# Substitutions on a two-helix minibinder for a plant reverse transcriptase-like domain

Good afternoon. The target was a reverse transcriptase zinc-binding domain-containing protein from Solanum, and the sequence shown may be one domain of it.

Target sequence: MCKAEPETHQHLVFACSVANVIWQRLLQWLSITRSSAGWIEEIEWATLHANSKSIQDEVYRMTLATTLYYIWQERNHRIFQQKERSIEEIIKEIIQEIHFSSSMNPRLASVMHKLNFYP

The binder was a 64-residue minibinder made mostly of two helices.

Starting binder sequence: QIRREILMRLFIQLIYDLIDNPLQKVEKARESGDPEDVEEVFDDLLEELDEILEEIDEEFAELD

Backbone model:
Amino acid sequence: MCKAEPETHQHLVFACSVANVIWQRLLQWLSITRSSAGWIEEIEWATLHANSKSIQDEVYRMTLATTLYYIWQERNHRIFQQKERSIEEIIKEIIQEIHFSSSMNPRLASVMHKLNFYP
Amino acid sequence: QIRREILMRLFIQLIYDLIDNPLQKVEKARESGDPEDVEEVFDDLLEELDEILEEIDEEFAELD
């Protein structure tokens, strides 16, 4: 995101300090005290440690997927349309999308009410 | 605008399924005791992710 072109798509997205700040904020929003340097590591962690059918793990995986999409979308906005959003705006949009998606699933909706603070 | 929101949610669902679907494959790879089996599952996952991200890039090019 802060840098131009990578050799592979998934590696560039999360080498940028901006993308790492966004993910750290989402981890804090989920009340998870963990840090990571890159998205390969984050995806591996999710498949190894957030891989159950529990509500918490479903919310974690949904948050990771939504965050990945929005960071990639922001990269595309900056590269192809030369528009950018603030980190705070991107995080707000991610959280709003997670709330919308979870409202379609009653199991998730109850947990999302507990995660009702915003950045 | 509505079409963009539908495509966005489709791509988010594809990424979610990619993270969610390897659960049994990772567990079977761990049980084999061969670390290369787990690495192969992750390599396949990363290849699929790259394909999804490339499709997102193509959608952005079409929105010109």

Everything here, structures and outcomes alike, was computed by a structure prediction model; no assay was run.

## The site

The target offered a mostly helical surface. One end held Glu97 and Phe100. Next came Tyr69, Tyr70, Ala65 and Thr66, then Arg61 and Met62. Elsewhere lay a greasy patch with Ile40, Ile43, Thr47 and Leu48, and an aromatic and polar stretch with Trp72, Gln73, Arg75, Asn76 and His77.

The binder's helix 1 met the first groups. Its Arg9 paired with Glu97, Ile12 and Ile15 lay on Ala65 and Tyr69, and Tyr16 and Asp20 reached Arg61. Helix 2 covered the rest, with Phe42 and Leu45 on the greasy patch and Leu53, Asp57 and Phe60 along the Trp72 stretch.

In each round, substitutions were made together on the best design so far, the incumbent.

## Round 1: Met8→Ile, Arg9→Ser, Leu23→Phe

All three sat on helix 1. Met8 packed against the target's Tyr69 and Tyr70. Arg9 made a salt bridge with Glu97 and lay on Phe100, and Leu23 touched Asn51.

Honestly, the triple mutant looked like a step backward in the model, and the incumbent stayed. Ile8 kept Tyr69 but lost Tyr70, Phe23 still met Asn51, and Ser9 had only marginal contact with Glu97 and Phe100. Serine is short and uncharged, so the lost ion pair probably hurt.

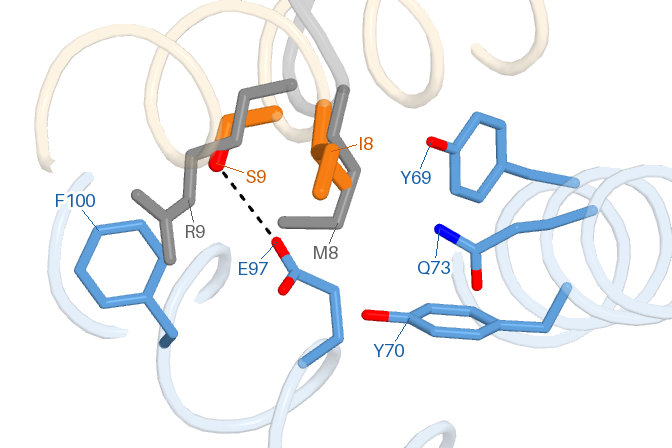
Met8→Ile and Arg9→Ser, with old side chains in gray, new ones in orange, and the target's Tyr69, Tyr70, Gln73, Glu97 and Phe100 in blue. Each close-up shows one of several predicted models, with close polar atoms joined by dashes; the text follows the consensus of the predictions, so the two can differ.

## Round 2: Ile15→Ala, Glu27→Gln, Ile56→Val

Ile15, on helix 1, packed on the target's Ala65 and Tyr69. Ile56, on helix 2, packed on Tyr69 and Trp72. Glu27 had no lasting contact.

With these three, the overall complex seemed far more loosely bound, as predicted, and the incumbent stayed. The model could not settle on a way to dock the variant, so there were no new contacts to read. Alanine is much smaller than isoleucine and may have left Ala65 and Tyr69 poorly covered.

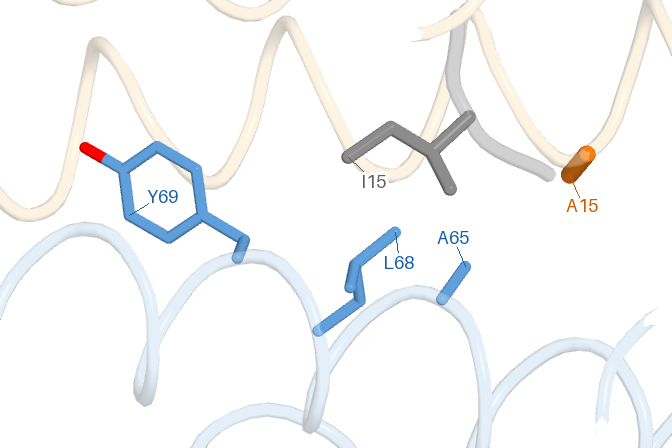
Ile15→Ala, the variant laid onto the earlier design's pose, with the target's Ala65, Leu68 and Tyr69.

## Round 3: Arg9→Val, Tyr16→Asp, Val26→Thr

Arg9 was again the partner of the target's Glu97. Tyr16 hydrogen-bonded to Arg61 and packed on Arg61 and Met62. Val26 made only slight contact with Thr47 and Leu48.

Following this trio, the complex with the target was predicted to be far less stable, and the incumbent stayed. No reliable docking emerged. One likely factor is that valine has no charge to offer Glu97, though the three changes cannot be separated.

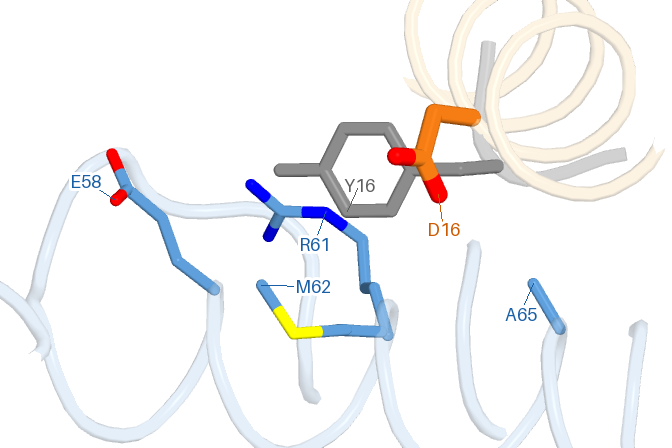
Tyr16→Asp, the variant laid onto the earlier design's pose, with the target's Glu58, Arg61, Met62 and Ala65.

## Round 4: Ile19→Arg, Pro22→Ala, Leu53→Val

Ile19 packed on the target's Arg61, Leu64 and Ala65. Pro22 grazed Thr47. On helix 2, Leu53 packed on Trp72 and hydrogen-bonded to it through its own backbone.

Carrying these substitutions, the binder was probably a far weaker one than the incumbent, by the model's account, and the incumbent stayed. The binding mode could not be pinned down. Arg19 put a positive charge near Arg61 and nonpolar Leu64, a plausible mismatch.

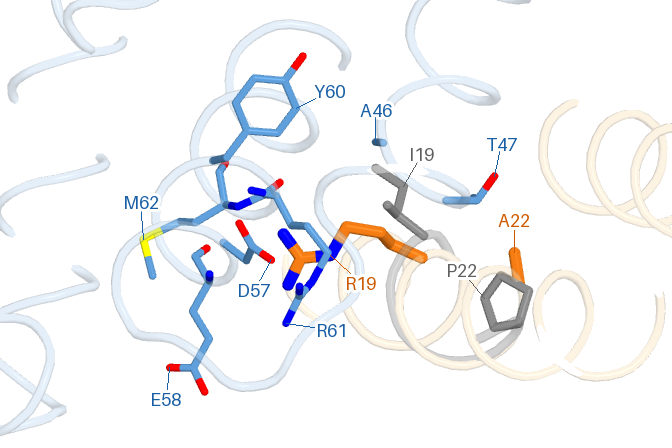
Ile19→Arg and Pro22→Ala, the variant laid onto the earlier design's pose, with the target's Ala46, Thr47, Asp57, Glu58, Tyr60, Arg61 and Met62.

## Round 5: Glu27→Lys, Leu53→His, Phe60→Trp

Glu27 still touched nothing steadily. Leu53 sat on the target's Trp72, and Phe60, near the end of helix 2, packed on Gln73, Asn76 and His77.

Honestly, this mutant looked like a large step backward in the prediction, and the incumbent stayed. Again the model gave no trustworthy placement. Histidine is more polar than leucine and tryptophan bulkier than phenylalanine; either could have disturbed the fit.

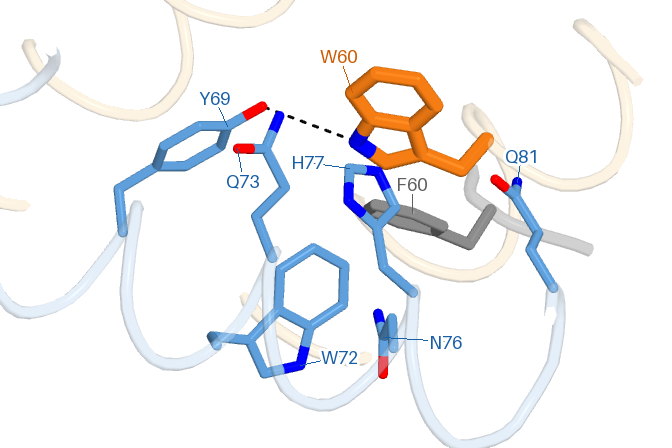
Phe60→Trp, with the target's Tyr69, Trp72, Gln73, Asn76, His77 and Gln81.

## Round 6: Met8→Asp, Glu27→Asp, Ile56→Val

Met8 packed on the target's Tyr69 and Tyr70, and Ile56 on Tyr69 and Trp72. Glu27 remained without a steady partner.

With this trio, the overall complex seemed just as tightly bound in the model, and the incumbent was kept. Asp8 lost Tyr70 but hydrogen-bonded to Tyr69 and Gln73. Val56 held both of its aromatic neighbors, and Asp27 came only marginally near Asn51. The polar gains at position 8 may have offset the lost packing.

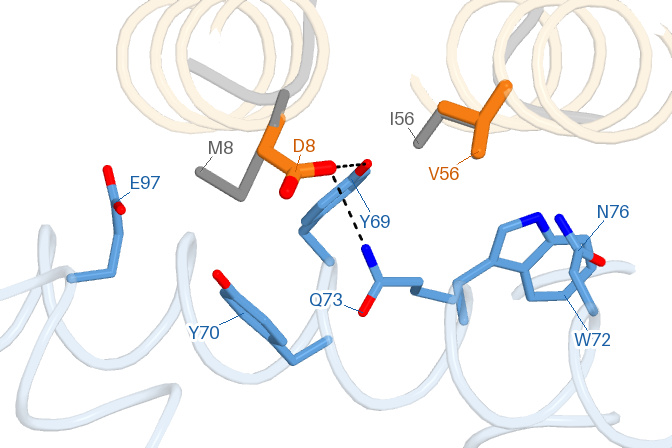
Met8→Asp and Ile56→Val, with the target's Tyr69, Tyr70, Trp72, Gln73, Asn76 and Glu97.

## Round 7: Ile15→Tyr, Tyr16→Leu

These neighbors on helix 1 met different target residues: Ile15 lay on Ala65 and Tyr69, while Tyr16 bonded to Arg61 and packed on Arg61 and Met62.

Following the pair, the complex with the target was predicted to be less stable, and the incumbent stayed. The binder docked differently. Tyr15 now packed on Thr47, and Leu16 had no steady contact. Tyrosine is larger than isoleucine, so it may not have fitted the old spot.

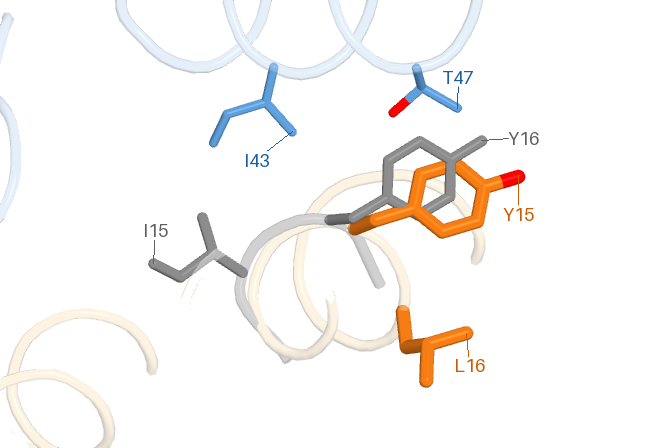
Ile15→Tyr and Tyr16→Leu, the old binder laid onto the new pose, with the target's Ile43 and Thr47.

## Round 8: Asp20→Thr, Asp50→Ala

Asp20, on helix 1, formed a salt bridge with the target's Arg61. Asp50, on helix 2, hydrogen-bonded to His9.

Carrying both, the binder was probably a stronger one than the incumbent, the model suggested, and the pair was carried forward. Thr20 hydrogen-bonded to Arg61 and packed on it. Ala50 made only a faint contact with His11, and the binder's Arg30 no longer packed on Leu48. Threonine, polar but uncharged, can still satisfy Arg61, but the contacts don't show which change mattered.

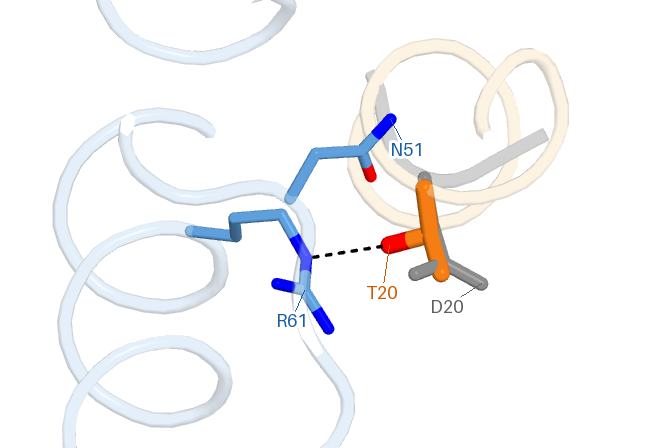
Asp20→Thr, with the target's Asn51 and Arg61.

## Round 9: Met8→Tyr, Arg9→Lys, Phe60→Tyr

In the new incumbent, Met8 packed on the target's Tyr69, Tyr70 and Glu97. Arg9 kept its salt bridge with Glu97 and its packing on Phe100. Phe60 lay on Asn76, His77, Phe80 and Gln81.

Honestly, the triple mutant looked like a step backward, on prediction, and the incumbent stayed. Tyr8 hydrogen-bonded to Glu97 but lost Tyr70. Tyr60 gained a hydrogen bond to His77 and contact with Gln73 but lost Phe80. Lys9 held Phe100 without the salt bridge, and that missing ion pair may have outweighed the gains.

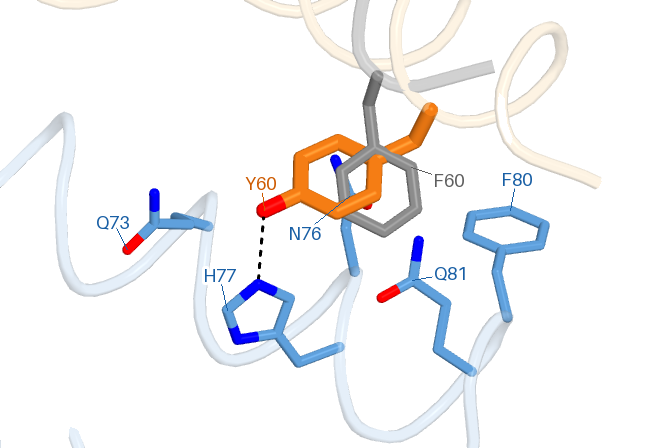
Phe60→Tyr, with the target's Gln73, Asn76, His77, Phe80 and Gln81.

## Round 10: Leu23→Tyr, Leu53→Val

Leu23 packed on the target's Asn51. Leu53 packed on Trp72, with a hydrogen bond from its backbone.

With this pair, the overall complex seemed far more loosely bound in the model, and the incumbent stayed. Tyr23 still met Asn51, and Val53 still lay on Trp72, though without the backbone bond. Valine's smaller side chain may cover Trp72 less well, but the listed contacts scarcely account for so large a drop.

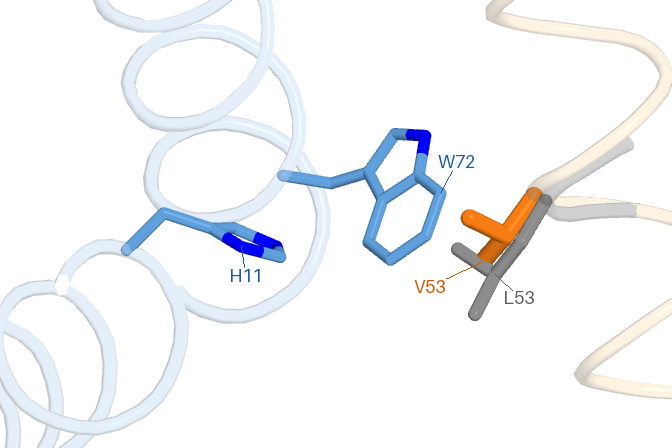
Leu53→Val, with the target's His11 and Trp72.

## Round 11: Thr20→Trp, Arg30→Ser, Phe60→Asp

Thr20 hydrogen-bonded to the target's Arg61 and packed on it. Arg30's side chain bonded to the backbone of Leu48. Phe60 lay on Asn76, His77, Phe80 and Gln81.

Following these three, the complex with the target was predicted to be far less stable, and the incumbent stayed. The model found no dependable docking. Asp60 put a charge where a ring had rested near Phe80, a likely penalty, though bulky Trp20 may have contributed.

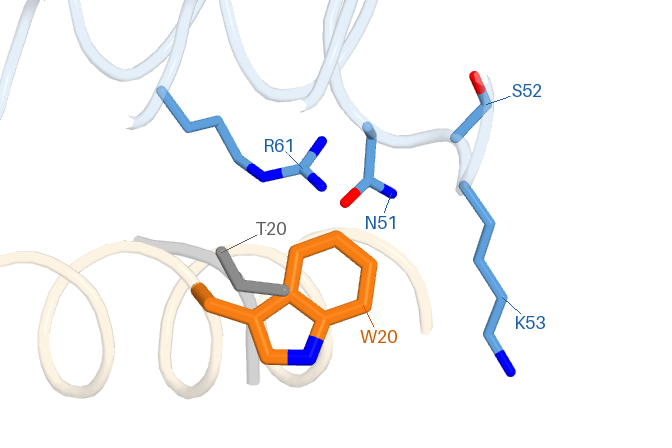
Thr20→Trp, with the target's Asn51, Ser52, Lys53 and Arg61.

## Round 12: Ile15→Leu, Tyr16→Asn

Ile15 packed on the target's Ala65, and Tyr16 on Arg61 and Met62.

Carrying both, the binder was probably a far weaker one than the incumbent, by prediction, and the incumbent stayed. The docking shifted. Leu15 reached Ile43, Leu64 and Ala65, and Asn16 hydrogen-bonded to Arg61 but left Met62. Elsewhere, the binder's Ile12 lost Tyr69. Asparagine has no ring to spread over Met62, which may have mattered.

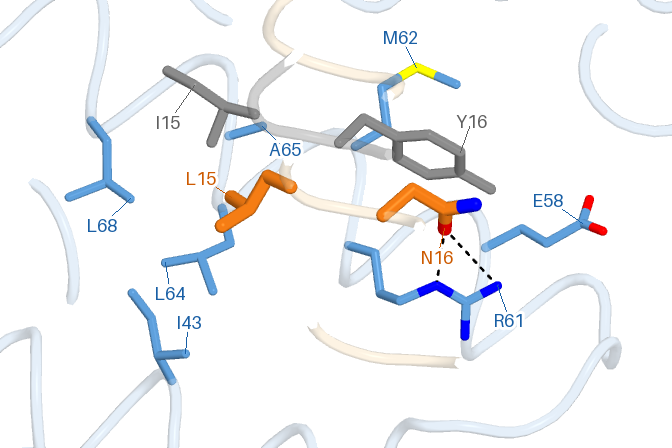
Ile15→Leu and Tyr16→Asn, with the target's Ile43, Glu58, Arg61, Met62, Leu64, Ala65 and Leu68.

## Round 13: Met8→Arg, Arg30→Lys, Leu46→Gln

Met8 packed on the target's Tyr69, Tyr70 and Glu97. Arg30 held the backbone of Leu48, and Leu46, on helix 2, was only loosely near Ile40 and Ile43.

Honestly, this mutant looked like an improvement, as modelled, and all three changes were carried forward. Arg8 formed a salt bridge with Glu97, hydrogen-bonded to Tyr70 and still packed on both tyrosines. Gln46 packed on Ile40, while Lys30 had no steady contact. A positive charge beside acidic Glu97 is the plainest candidate reason, though not an isolated one.

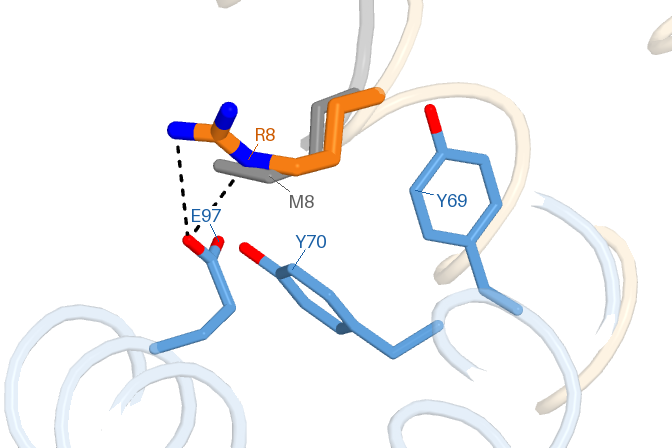
Met8→Arg, with the target's Tyr69, Tyr70 and Glu97.

## Round 14: Tyr16→Asn, Ile56→Met, Phe60→Asn

Tyr16 bonded to the target's Arg61 and packed on Arg61 and Met62. Ile56 lay on Tyr69 and Trp72, and Phe60 on Asn76, His77, Phe80 and Gln81.

With these three, the overall complex seemed far more loosely bound, the model indicated, and the incumbent stayed. Met56 kept its contacts, but Asn16 and Asn60 were left with marginal ones. The binder's Thr20 also lost its hydrogen bonds to Asn51 and Arg61. Two small polar side chains probably could not replace two aromatic rings.

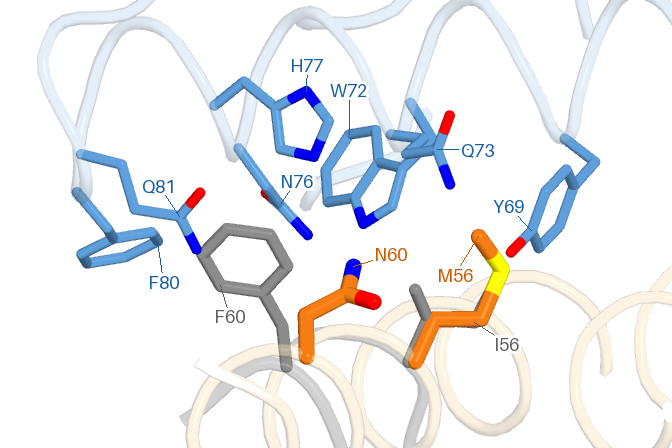
Ile56→Met and Phe60→Asn, with the target's Tyr69, Trp72, Gln73, Asn76, His77, Phe80 and Gln81.

## Round 15: Leu49→Phe, Leu53→Gln

Both sat on helix 2. Leu49 packed on the target's Leu68, and Leu53 on Trp72, with its backbone hydrogen bond.

Following the pair, the complex with the target was predicted to be less stable, and the incumbent stayed. Yet Phe49 still packed on Leu68, Gln53 kept both the packing and the backbone bond, and the binder's Val26 gained Leu48. The contacts do not explain this result.

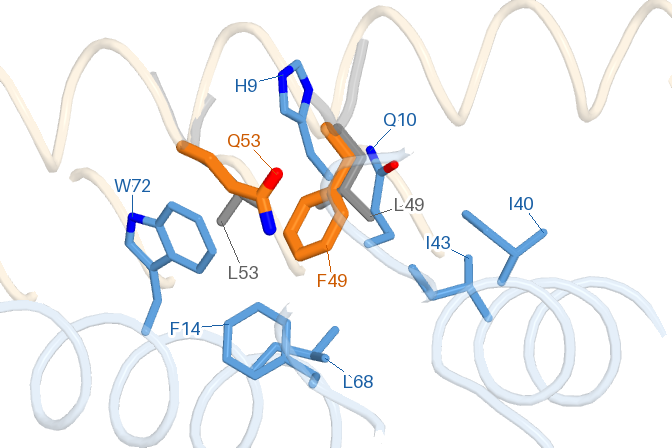
Leu53→Gln and Leu49→Phe, with the target's His9, Gln10, Phe14, Ile40, Ile43, Leu68 and Trp72.

## Round 16: Leu7→Phe, Ile15→Leu, Leu53→Phe

Leu7 had no steady contact. Ile15 packed on the target's Ala65, Leu68 and Tyr69, and Leu53 on Trp72, again with its backbone bond.

Carrying these, the binder was probably a stronger one than the incumbent, according to the model, and all three were carried forward. Leu15 kept the same three neighbors, and Phe7 still touched nothing steadily. Phe53 gave up the backbone bond but packed on both Trp39 and Trp72. An aromatic ring suits two tryptophans, a likely but unisolated benefit.

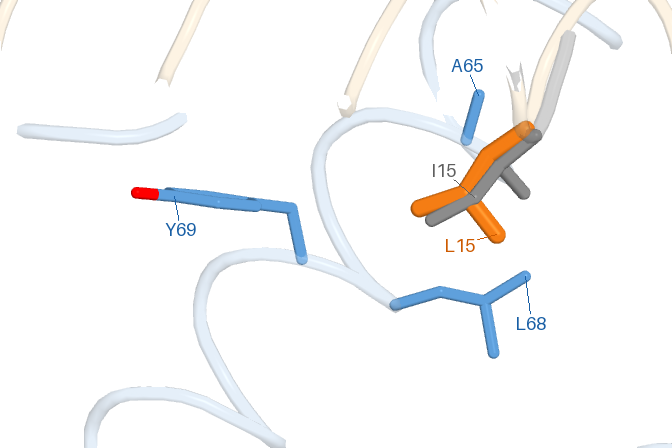
Ile15→Leu, with the target's Ala65, Leu68 and Tyr69.

## Round 17: Arg9→His, Tyr16→Asn, Phe60→Asn

Arg9 held its salt bridge with the target's Glu97 and packed on Phe100. Tyr16 still served Arg61 and Met62, and Phe60 still lay on Asn76, His77, Phe80 and Gln81.

Honestly, the triple mutant looked like a step backward in the computed comparison, and the incumbent stayed. His9 hydrogen-bonded to Glu97 and kept Phe100, but Asn16 had only marginal contacts. Asn60 held Asn76 alone, with a hydrogen bond. Losing two aromatic rings is again the likeliest cause.

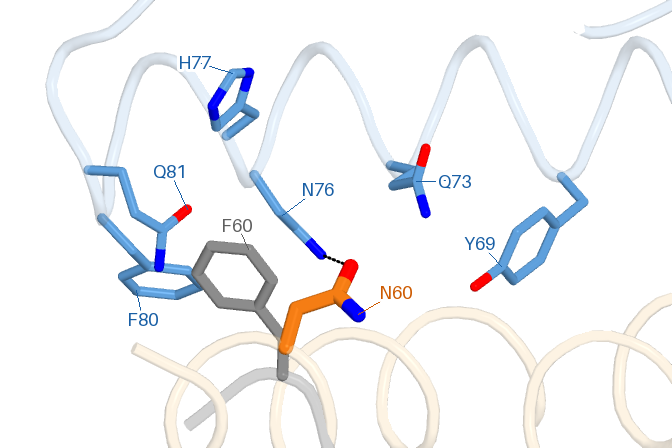
Phe60→Asn, with the target's Tyr69, Gln73, Asn76, His77, Phe80 and Gln81.

## The final design

The overall best was the incumbent from round 16, predicted to bind far better than the start. It carried Leu7→Phe, Met8→Arg, Ile15→Leu, Asp20→Thr, Arg30→Lys, Leu46→Gln, Asp50→Ala and Leu53→Phe.

Final binder sequence: QIRREIFRRLFIQLLYDLITNPLQKVEKAKESGDPEDVEEVFDDLQEELAEIFEEIDEEFAELD

In its confident model, the binder's Arg8 and Arg9 both paired with the target's Glu97. Tyr16 and Thr20 shared Arg61, Phe53 lay on Trp39 and Trp72, and Asp57 bridged to Arg75.

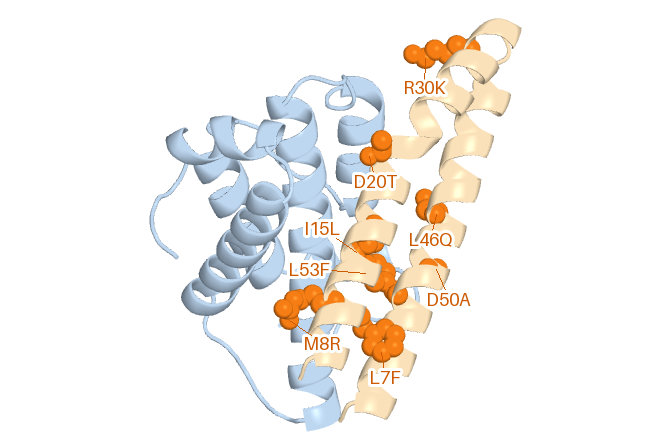
The whole final complex, target pale blue and binder pale orange, with the side chains that differ from the start as orange spheres.

## What this target wants from a binder

Substitutions always came in groups, so these lessons are what the predictions favor, not proven single effects.

At the Glu97 end, they favor positive charge. Arg9 was never replaced without a loss: serine, valine, lysine and histidine all sat in losing groups. At position 8, arginine came in with a winning group, aspartate broke even, and isoleucine and tyrosine were in losing ones.

In the middle, position 15 favors a mid-sized greasy side chain. Leucine joined one winning group and one heavy loss, the latter alongside Tyr16→Asn; alanine and tyrosine appeared only in losses. Tyr16 looks worth keeping over Arg61 and Met62, since aspartate, leucine and asparagine all appeared in losing groups. Threonine suits position 20, where it can hydrogen-bond to Arg61; tryptophan there was part of a heavy loss.

On helix 2, position 53 favors a large nonpolar side chain against Trp72. Phenylalanine came with a gain, while valine, histidine and glutamine came with losses. Phe60 is best left alone: tryptophan, tyrosine, aspartate and asparagine all accompanied losses, even when tyrosine or asparagine added a hydrogen bond.

Some contacts look expendable. The bonds from Asp50 to His9 and from Arg30 to Leu48 both vanished in groups that improved. What to avoid, then, is trading the Glu97 ion pair or a well-packed ring for a small polar side chain, or putting charge against the greasy surface near Leu64.